Researcher: The target is a phosphodiester glycosidase domain-containing protein from Bacteriovoracaceae, possibly just one domain of it.

Target sequence: MIFSILPTTINTLFLSANLITTLTFKDDVRSFIYGGTKEEIFSELANNNKTLVIKAKKRGIDTNLIIVTAKNRYYFNVRESDKLPHQFIEIEDGQVNSNFRKINETSDFDLFEGTSSIMVVSKKKDGIMVNGESVKNKEYFSKGVPLFIDGNRVLN

The starting design is an 86-residue minibinder: EFRLSINFDDFRFDVTIRRDSDSLASLDFRIRDPDGRRERGFVGWVLRSDLRRALSRSSDPDDALERFVRDFFRRYDFFFRRLLSQ

Predicted complex (target, then binder):
Amino acid sequence: MIFSILPTTINTLFLSANLITTLTFKDDVRSFIYGGTKEEIFSELANNNKTLVIKAKKRGIDTNLIIVTAKNRYYFNVRESDKLPHQFIEIEDGQVNSNFRKINETSDFDLFEGTSSIMVVSKKKDGIMVNGESVKNKEYFSKGVPLFIDGNRVLN
Amino acid sequence: EFRLSINFDDFRFDVTIRRDSDSLASLDFRIRDPDGRRERGFVGWVLRSDLRRALSRSSDPDDALERFVRDFFRRYDFFFRRLLSQ
Repeated sequence: MIFSILPTTINTLFLSANLITTLTFKDDVRSFIYGGTKEEIFSELANNNKTLVIKAKKRGIDTNLIIVTAKNRYYFNVRESDKLPHQFIEIEDGQVNSNFRKINETSDFDLFEGTSSIMVVSKKKDGIMVNGESVKNKEYFSKGVPLFIDGNRVLN
Repeated sequence: EFRLSINFDDFRFDVTIRRDSDSLASLDFRIRDPDGRRERGFVGWVLRSDLRRALSRSSDPDDALERFVRDFFRRYDFFFRRLLSQ
């Protein structure tokens, strides 16, 4: 299976041609890659390379943007919006916002539910097996399939 | 502006590196499939300071640029492999 690196951190970023959008990270931005052409967006770094400033330069943007900082990698879907562009976003610990809720807690793991995924946090230093994948710290899983941890079904 | 061509797996990448802003250089990619029927484009950005550092550490600028771009590929290996597998 091709791994999904933090499916719940694949957040939709709304840009507009009229307003700038800023993404502020805890660590320096080192590089980023955009699925469209250079003429589609304006980009610059600010705040000692911790803030990415971007703005749509055309309408109808619908692609992806991947940003690598000194410590983390962040995935976005990028859409154009005339009415509700994101303007100021602060990103902590690889998340755009903290909308996960803890839904289960055991001595071996914690489960958190997000909008589109389940975050599994291991409490065992040797890791746990989740749907056939080894998880030593934390990992994200789709909500549309049953969740098995160490062979036991824990979510439908 | 720098231009170079790199093979990655069986795909041909043509890369144009330009100053984009005060902080950033752009890497404009054009990728041709092995059969030559399909060409795709996308763009990456890197720190100009990192590019300058890579060039200043080498007596061979062409080799330094190629290594710099190959490091960029390695950083985004997941993205490139998914792109190339479709």

What is the site like?

Modeller: It centres on an exposed target strand, Arg30 to Tyr34, followed by a loop and the helical Lys38. The binder's fourth strand pairs with it, Val43 and Trp45 making backbone hydrogen bonds to target Tyr34 and Phe32. The binder's second helix covers target Ile33, Ile66 and Val68. All structures and binding effects here are computed predictions, not measurements.

Researcher: With the start as the current lead, what do p.Val43Phe and p.Arg82Tyr do?

Modeller: The modelled interaction gets weaker. Binder Val43 lies against target Tyr34, Thr37 and Lys38; phenylalanine keeps the backbone bond but packs only against Lys38, perhaps being too bulky. On the second helix, Tyr82 reaches target Pro146, Phe148 and Arg153, where arginine had no steady contact, yet that does not rescue the mutant.

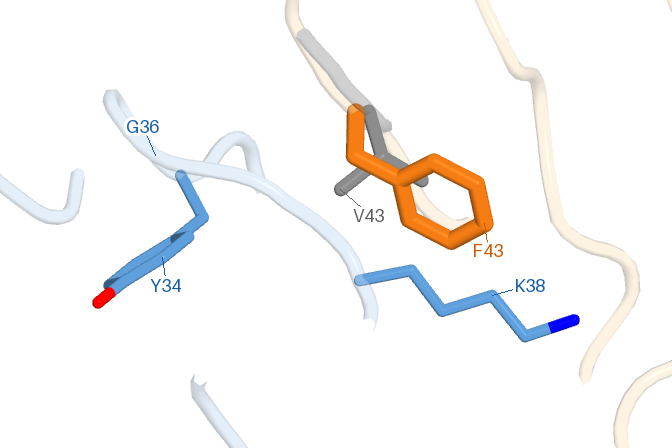
Binder p.Val43Phe near target Tyr34, Gly36 and Lys38, with the old side chain overlaid in gray, the new one in orange and the target in blue. Only one of the repeated predictions is pictured each time, with dashes for its possible hydrogen bonds; the text counts only contacts that most of the models share.

Researcher: What about p.Tyr76Leu with p.Arg82Phe, both on the second helix?

Modeller: This pair weakens the modelled interaction. Binder Tyr76 hydrogen-bonds to target Ser31 and the Phe32 backbone, and its ring rests on a broad hydrophobic patch. Leucine has no hydroxyl and retains only target Ile33 and Ile66. That loss probably outweighs binder Phe82's new contact with target Asn64.

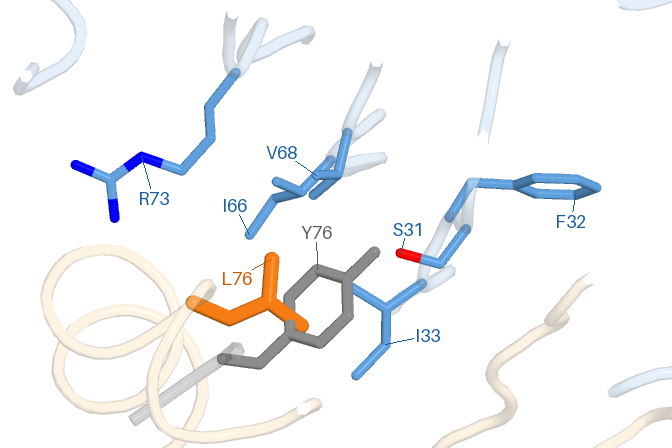
Binder p.Tyr76Leu among target Ser31, Phe32, Ile33, Ile66, Val68 and Arg73.

Researcher: And p.Gly44Ser in the fourth strand, with p.Asp50Glu in the first helix?

Modeller: The modelled interaction becomes much weaker. Glutamate keeps the charge of binder Asp50 but loses its salt bridge to target Arg30, so length may matter. Serine, like glycine, only grazes target Phe32 and Ile33, though it could crowd the paired strands. Either swap may be responsible.

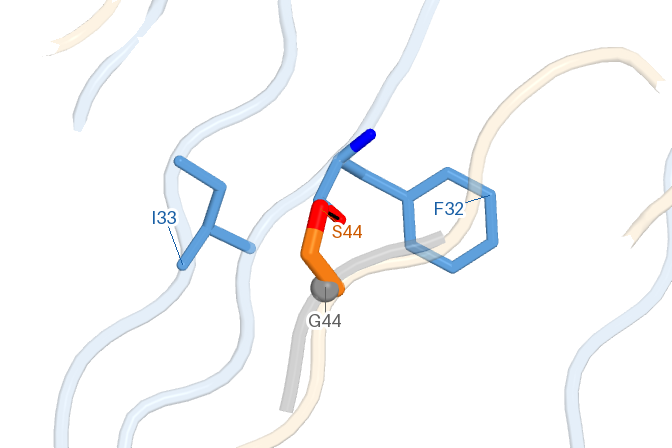
Binder p.Gly44Ser beside target Phe32 and Ile33.

Researcher: Suppose the fourth strand takes p.Phe42Trp and p.Gly44Asn.

Modeller: That gives a weaker modelled interaction. Binder Asn44 gains contact with target Ile33, but Trp42 merely brushes that residue, where phenylalanine sat against it. Binder Trp45 also loses its hydrogen bond to target Ser43. The extra bulk may unsettle the strand.

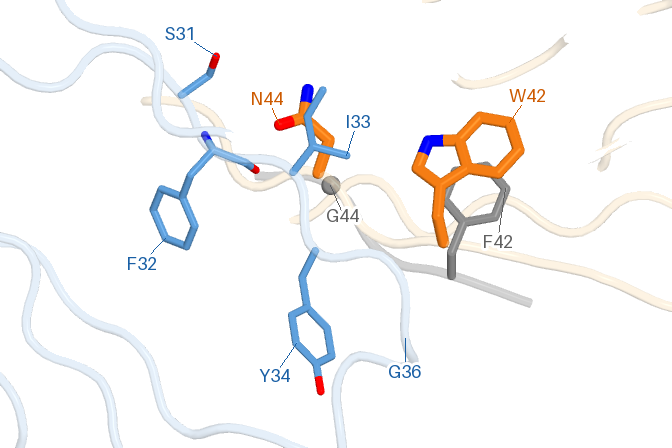
Binder p.Phe42Trp and p.Gly44Asn, old binder overlaid, near target Ser31 to Tyr34 and Gly36.

Researcher: How does p.Trp45Val fare alongside p.Tyr76Leu?

Modeller: The modelled interaction weakens sharply. Binder Val45 keeps the backbone bond to target Phe32 and touches Lys38, but gives up Tyr34, Ile41 and Ser43. Binder Leu76 holds only target Ile33. The drop exceeds that of the earlier Leu76 mutant, hinting that removing both aromatics compounds the cost.

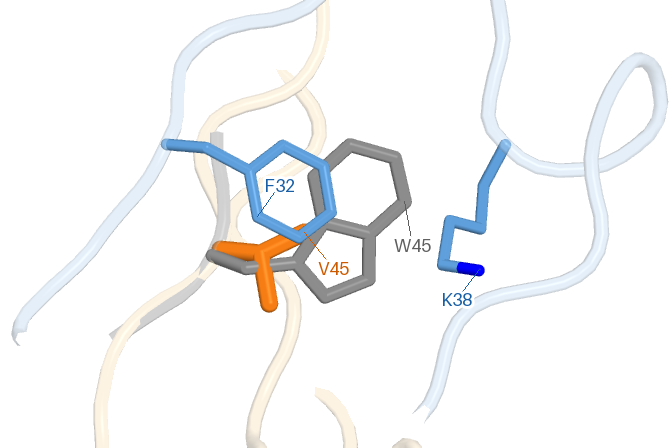
Binder p.Trp45Val, old binder overlaid, with target Phe32 and Lys38.

Researcher: What happens with p.Phe42Tyr and p.Phe78Pro?

Modeller: Binding is predicted to get weaker. Binder residue 42 trades hydrophobic target Ile33 for Gly35. Binder residue 78 hardly meets the target in either form, but proline lacks the backbone NH that a helix relies on and may distort the second helix.

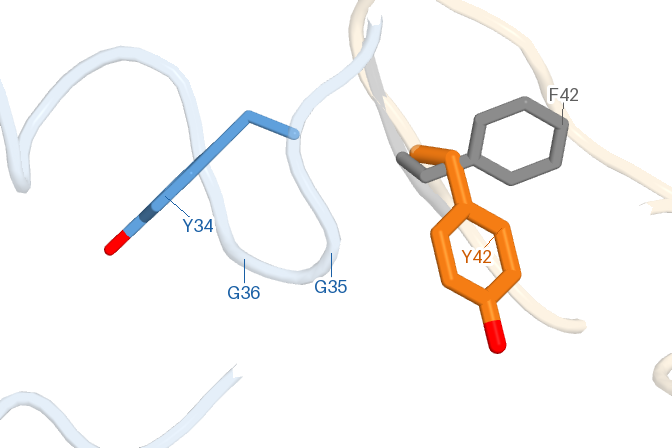
Binder p.Phe42Tyr, old binder overlaid, by target Tyr34, Gly35 and Gly36.

Researcher: Take two polar swaps on the fourth strand, p.Phe42Arg and p.Val43Gln.

Modeller: Together they make the modelled interaction weaker. Binder Arg42 hydrogen-bonds to the backbone of target Gly35 but leaves Ile33. Binder Gln43 preserves strand pairing while losing side-chain contact with target Tyr34 and Thr37, as phenylalanine did. A new hydrogen bond seems not to repay the lost packing.

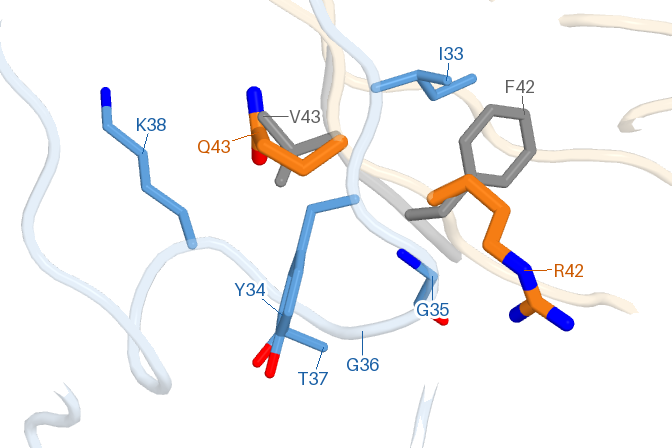
Binder p.Val43Gln and p.Phe42Arg along target Ile33 to Lys38.

Researcher: What comes of p.Arg18Lys in the second strand and p.Phe80Arg in the second helix?

Modeller: The modelled interaction ends up weaker. Binder Lys18 avoids the close approach of like charges that arginine made with target Lys38, which ought to help. However, binder Arg80 abandons target Ile33, and uncovering that hydrophobic side chain is the likelier cost.

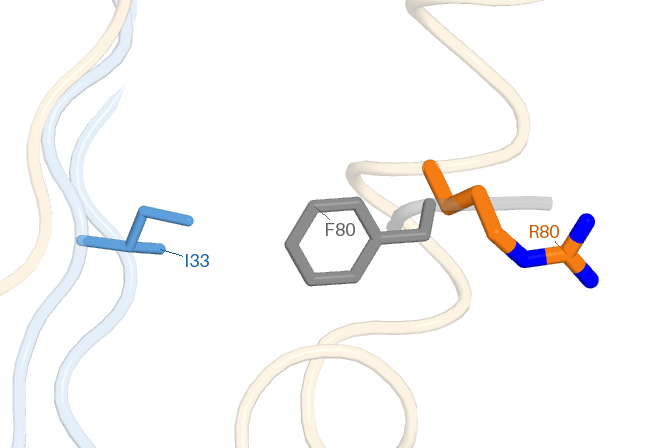
Binder p.Phe80Arg with target Ile33.

Researcher: And p.Asp28Trp, in the third strand, with p.Tyr76Gln?

Modeller: Here the modelled interaction is far weaker. Binder Gln76 still hydrogen-bonds to target Ser31, but loses the backbone bonds and packs only against Ile33, so polarity apparently cannot replace the ring. Binder Trp28 leans on target Lys38, which aspartate scarcely reached, while binder Ser26 loses its hydrogen bond to that lysine.

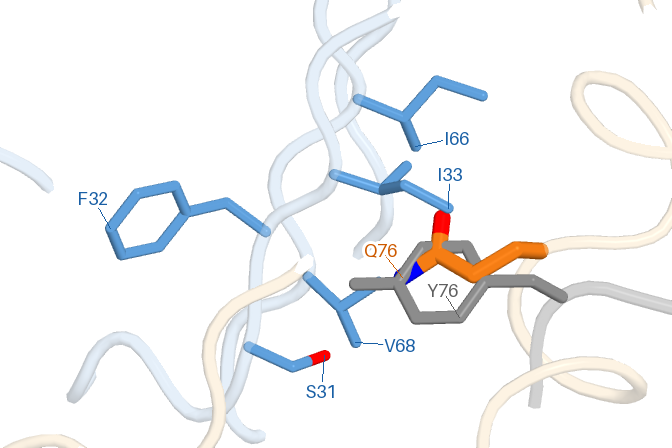
Binder p.Tyr76Gln facing target Ser31, Phe32, Ile33, Ile66 and Val68.

Researcher: What about p.Leu47Met with p.Phe79Ala?

Modeller: The mutant's modelled interaction is weaker. On the fourth strand, Met47 keeps leucine's contact with target Arg30, adds a backbone bond to it and reaches Leu45 and Asn49. On the second helix, Ala79 keeps target Ile66 but loses Ile33. Covering Ile33 may be worth more than those gains.

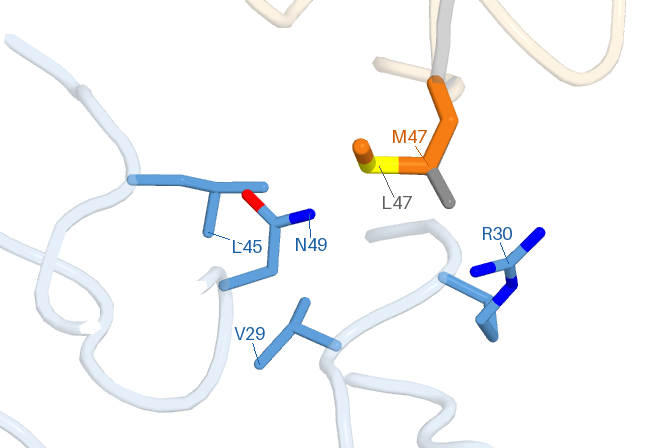
Binder p.Leu47Met, old binder overlaid, near target Val29, Arg30, Leu45 and Asn49.

Researcher: How do p.Ser26Ala and p.Asp50Leu do?

Modeller: The modelled interaction gets much weaker, and the mutant has no reliable placement, so its contacts are unknown. The swaps remove the groups that hydrogen-bond to target Lys38 and form a salt bridge with target Arg30. Both mutants lacking binder Asp50 fall steeply, which implicates it without isolating it.

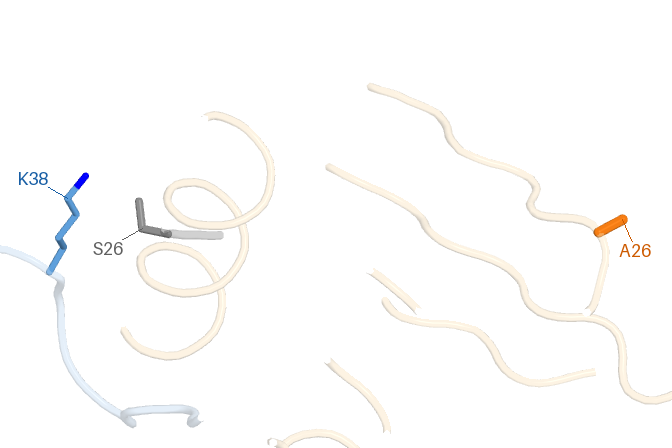
Binder p.Ser26Ala, laid onto the earlier design's pose, beside target Lys38.

Researcher: What do p.Thr16Val, in the second strand, and p.Trp45Phe give?

Modeller: The modelled interaction is essentially unchanged, so the start remains the current lead. Binder residue 16 has no steady target contact either way. Binder Phe45 keeps its backbone bond and packing with target Phe32, while dropping Tyr34, Ile41 and Ser43. Those further contacts look dispensable when an aromatic ring remains.

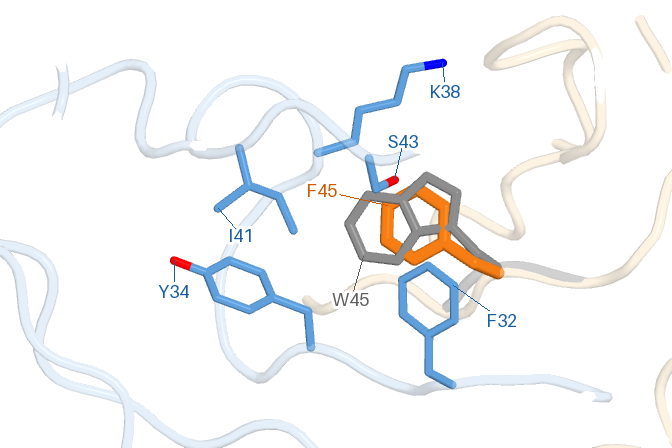
Binder p.Trp45Phe, old binder overlaid, with target Phe32, Tyr34, Lys38, Ile41 and Ser43.

Researcher: And p.Ser21Thr, in a loop, with p.Arg75Glu on the second helix?

Modeller: The modelled interaction gets stronger, and this mutant becomes the current lead. Binder Thr21 keeps the hydrogen bond to target Glu44 and, with its extra methyl, also packs against it. Binder Glu75 gives up arginine's hydrogen bond to target Ser31, stays on Val68, and gains a salt bridge and backbone hydrogen bond with Arg73. Complementary charge plausibly helps, though either swap could contribute.

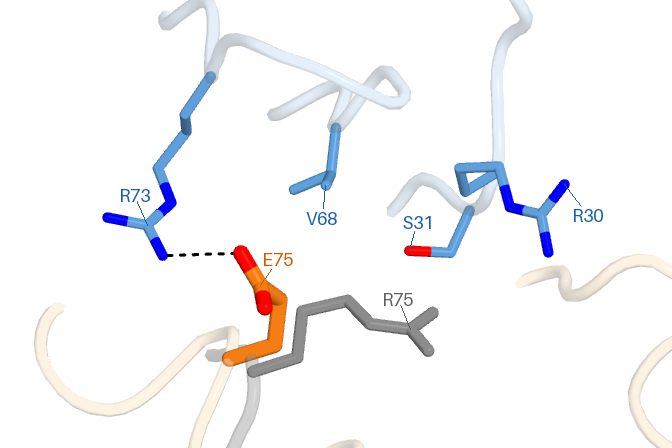
Binder p.Arg75Glu near target Arg30, Ser31, Val68 and Arg73.

Researcher: On that background, what do p.Phe42Val and p.Trp45Phe do?

Modeller: They strengthen the modelled interaction, and both join the current lead. Binder Val42 touches target Ile33 and Gly35, just as phenylalanine does in this background, and binder Phe45 again packs only against target Phe32. The contacts do not explain the gain. Valine's preference for strands might, since Phe45 looked neutral earlier, but no mutant separates them.

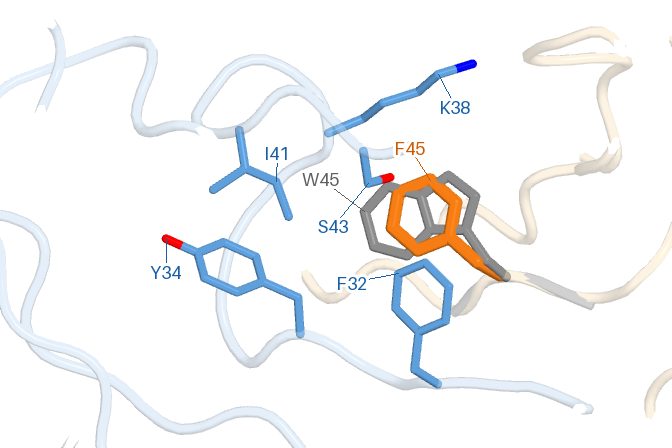
Binder p.Trp45Phe among target Phe32, Tyr34, Lys38, Ile41 and Ser43.

Researcher: What about p.Asp10Glu, in a loop, with p.Thr16Val?

Modeller: The modelled interaction stays about level, and neither swap is kept. Both binder positions lack steady target contacts before and after, so little change is unsurprising.

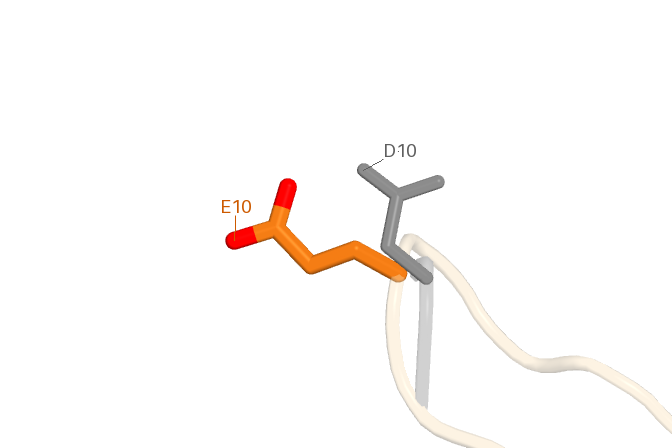
Binder p.Asp10Glu, old binder overlaid, with no target residue close enough to draw.

Researcher: And p.Phe2Arg, in the first strand, with p.Asp28Ser?

Modeller: There is no real change in the modelled interaction, so the current lead stands. Binder residue 2 makes no steady target contact, and residue 28 still only skims target Lys38. Binder Ser26 loses its hydrogen bond to that lysine and Val42 slips off target Ile33, suggesting neither contact is essential.

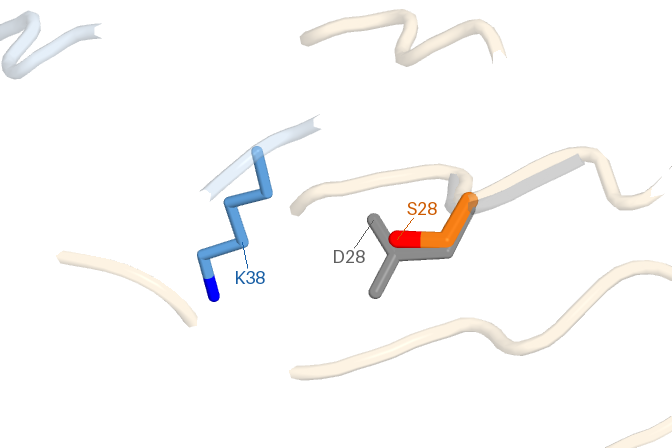
Binder p.Asp28Ser beside target Lys38.

Researcher: Which design comes out best overall?

Modeller: The one carrying p.Ser21Thr, p.Phe42Val, p.Trp45Phe and p.Arg75Glu. Its modelled interaction is stronger than the start's, and its interface is predicted with confidence.

Final sequence: EFRLSINFDDFRFDVTIRRDTDSLASLDFRIRDPDGRRERGVVGFVLRSDLRRALSRSSDPDDALERFVRDFFREYDFFFRRLLSQ

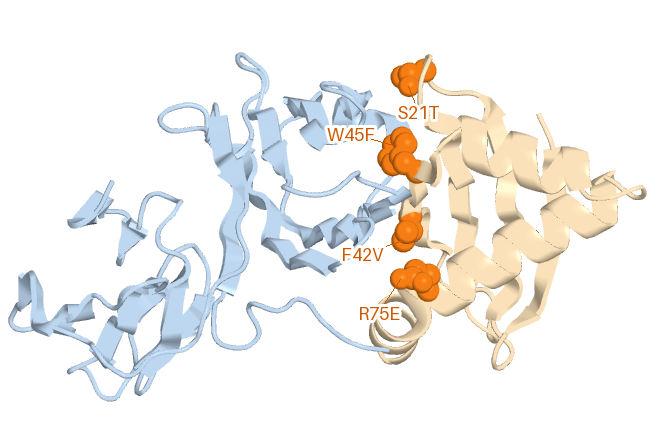
The whole final complex, target pale blue and binder pale orange, with side chains that differ from the start as orange spheres.

Researcher: So what does this target want from a binder?

Modeller: Swaps came in pairs, so single positions are inferences. The predictions favor a binder strand paired with target Phe32 and Tyr34, carrying compact valines at 42 and 43, glycine at 44 and an aromatic at 45. On the helix, they favor Tyr76, whose ring and hydroxyl both engage the target, with phenylalanines at 72, 79 and 80 covering target Ile33.

Around that core, they favor binder Asp50 opposite target Arg30, Glu75 opposite target Arg73 and Thr21 against target Glu44, while binder Asp20 keeps its salt bridge to target Lys38. They argue against crowding the paired strand, stripping hydrophobic cover from target Ile33, and replacing binder Tyr76 or Asp50, even when the substitute keeps a hydrogen bond or the same charge.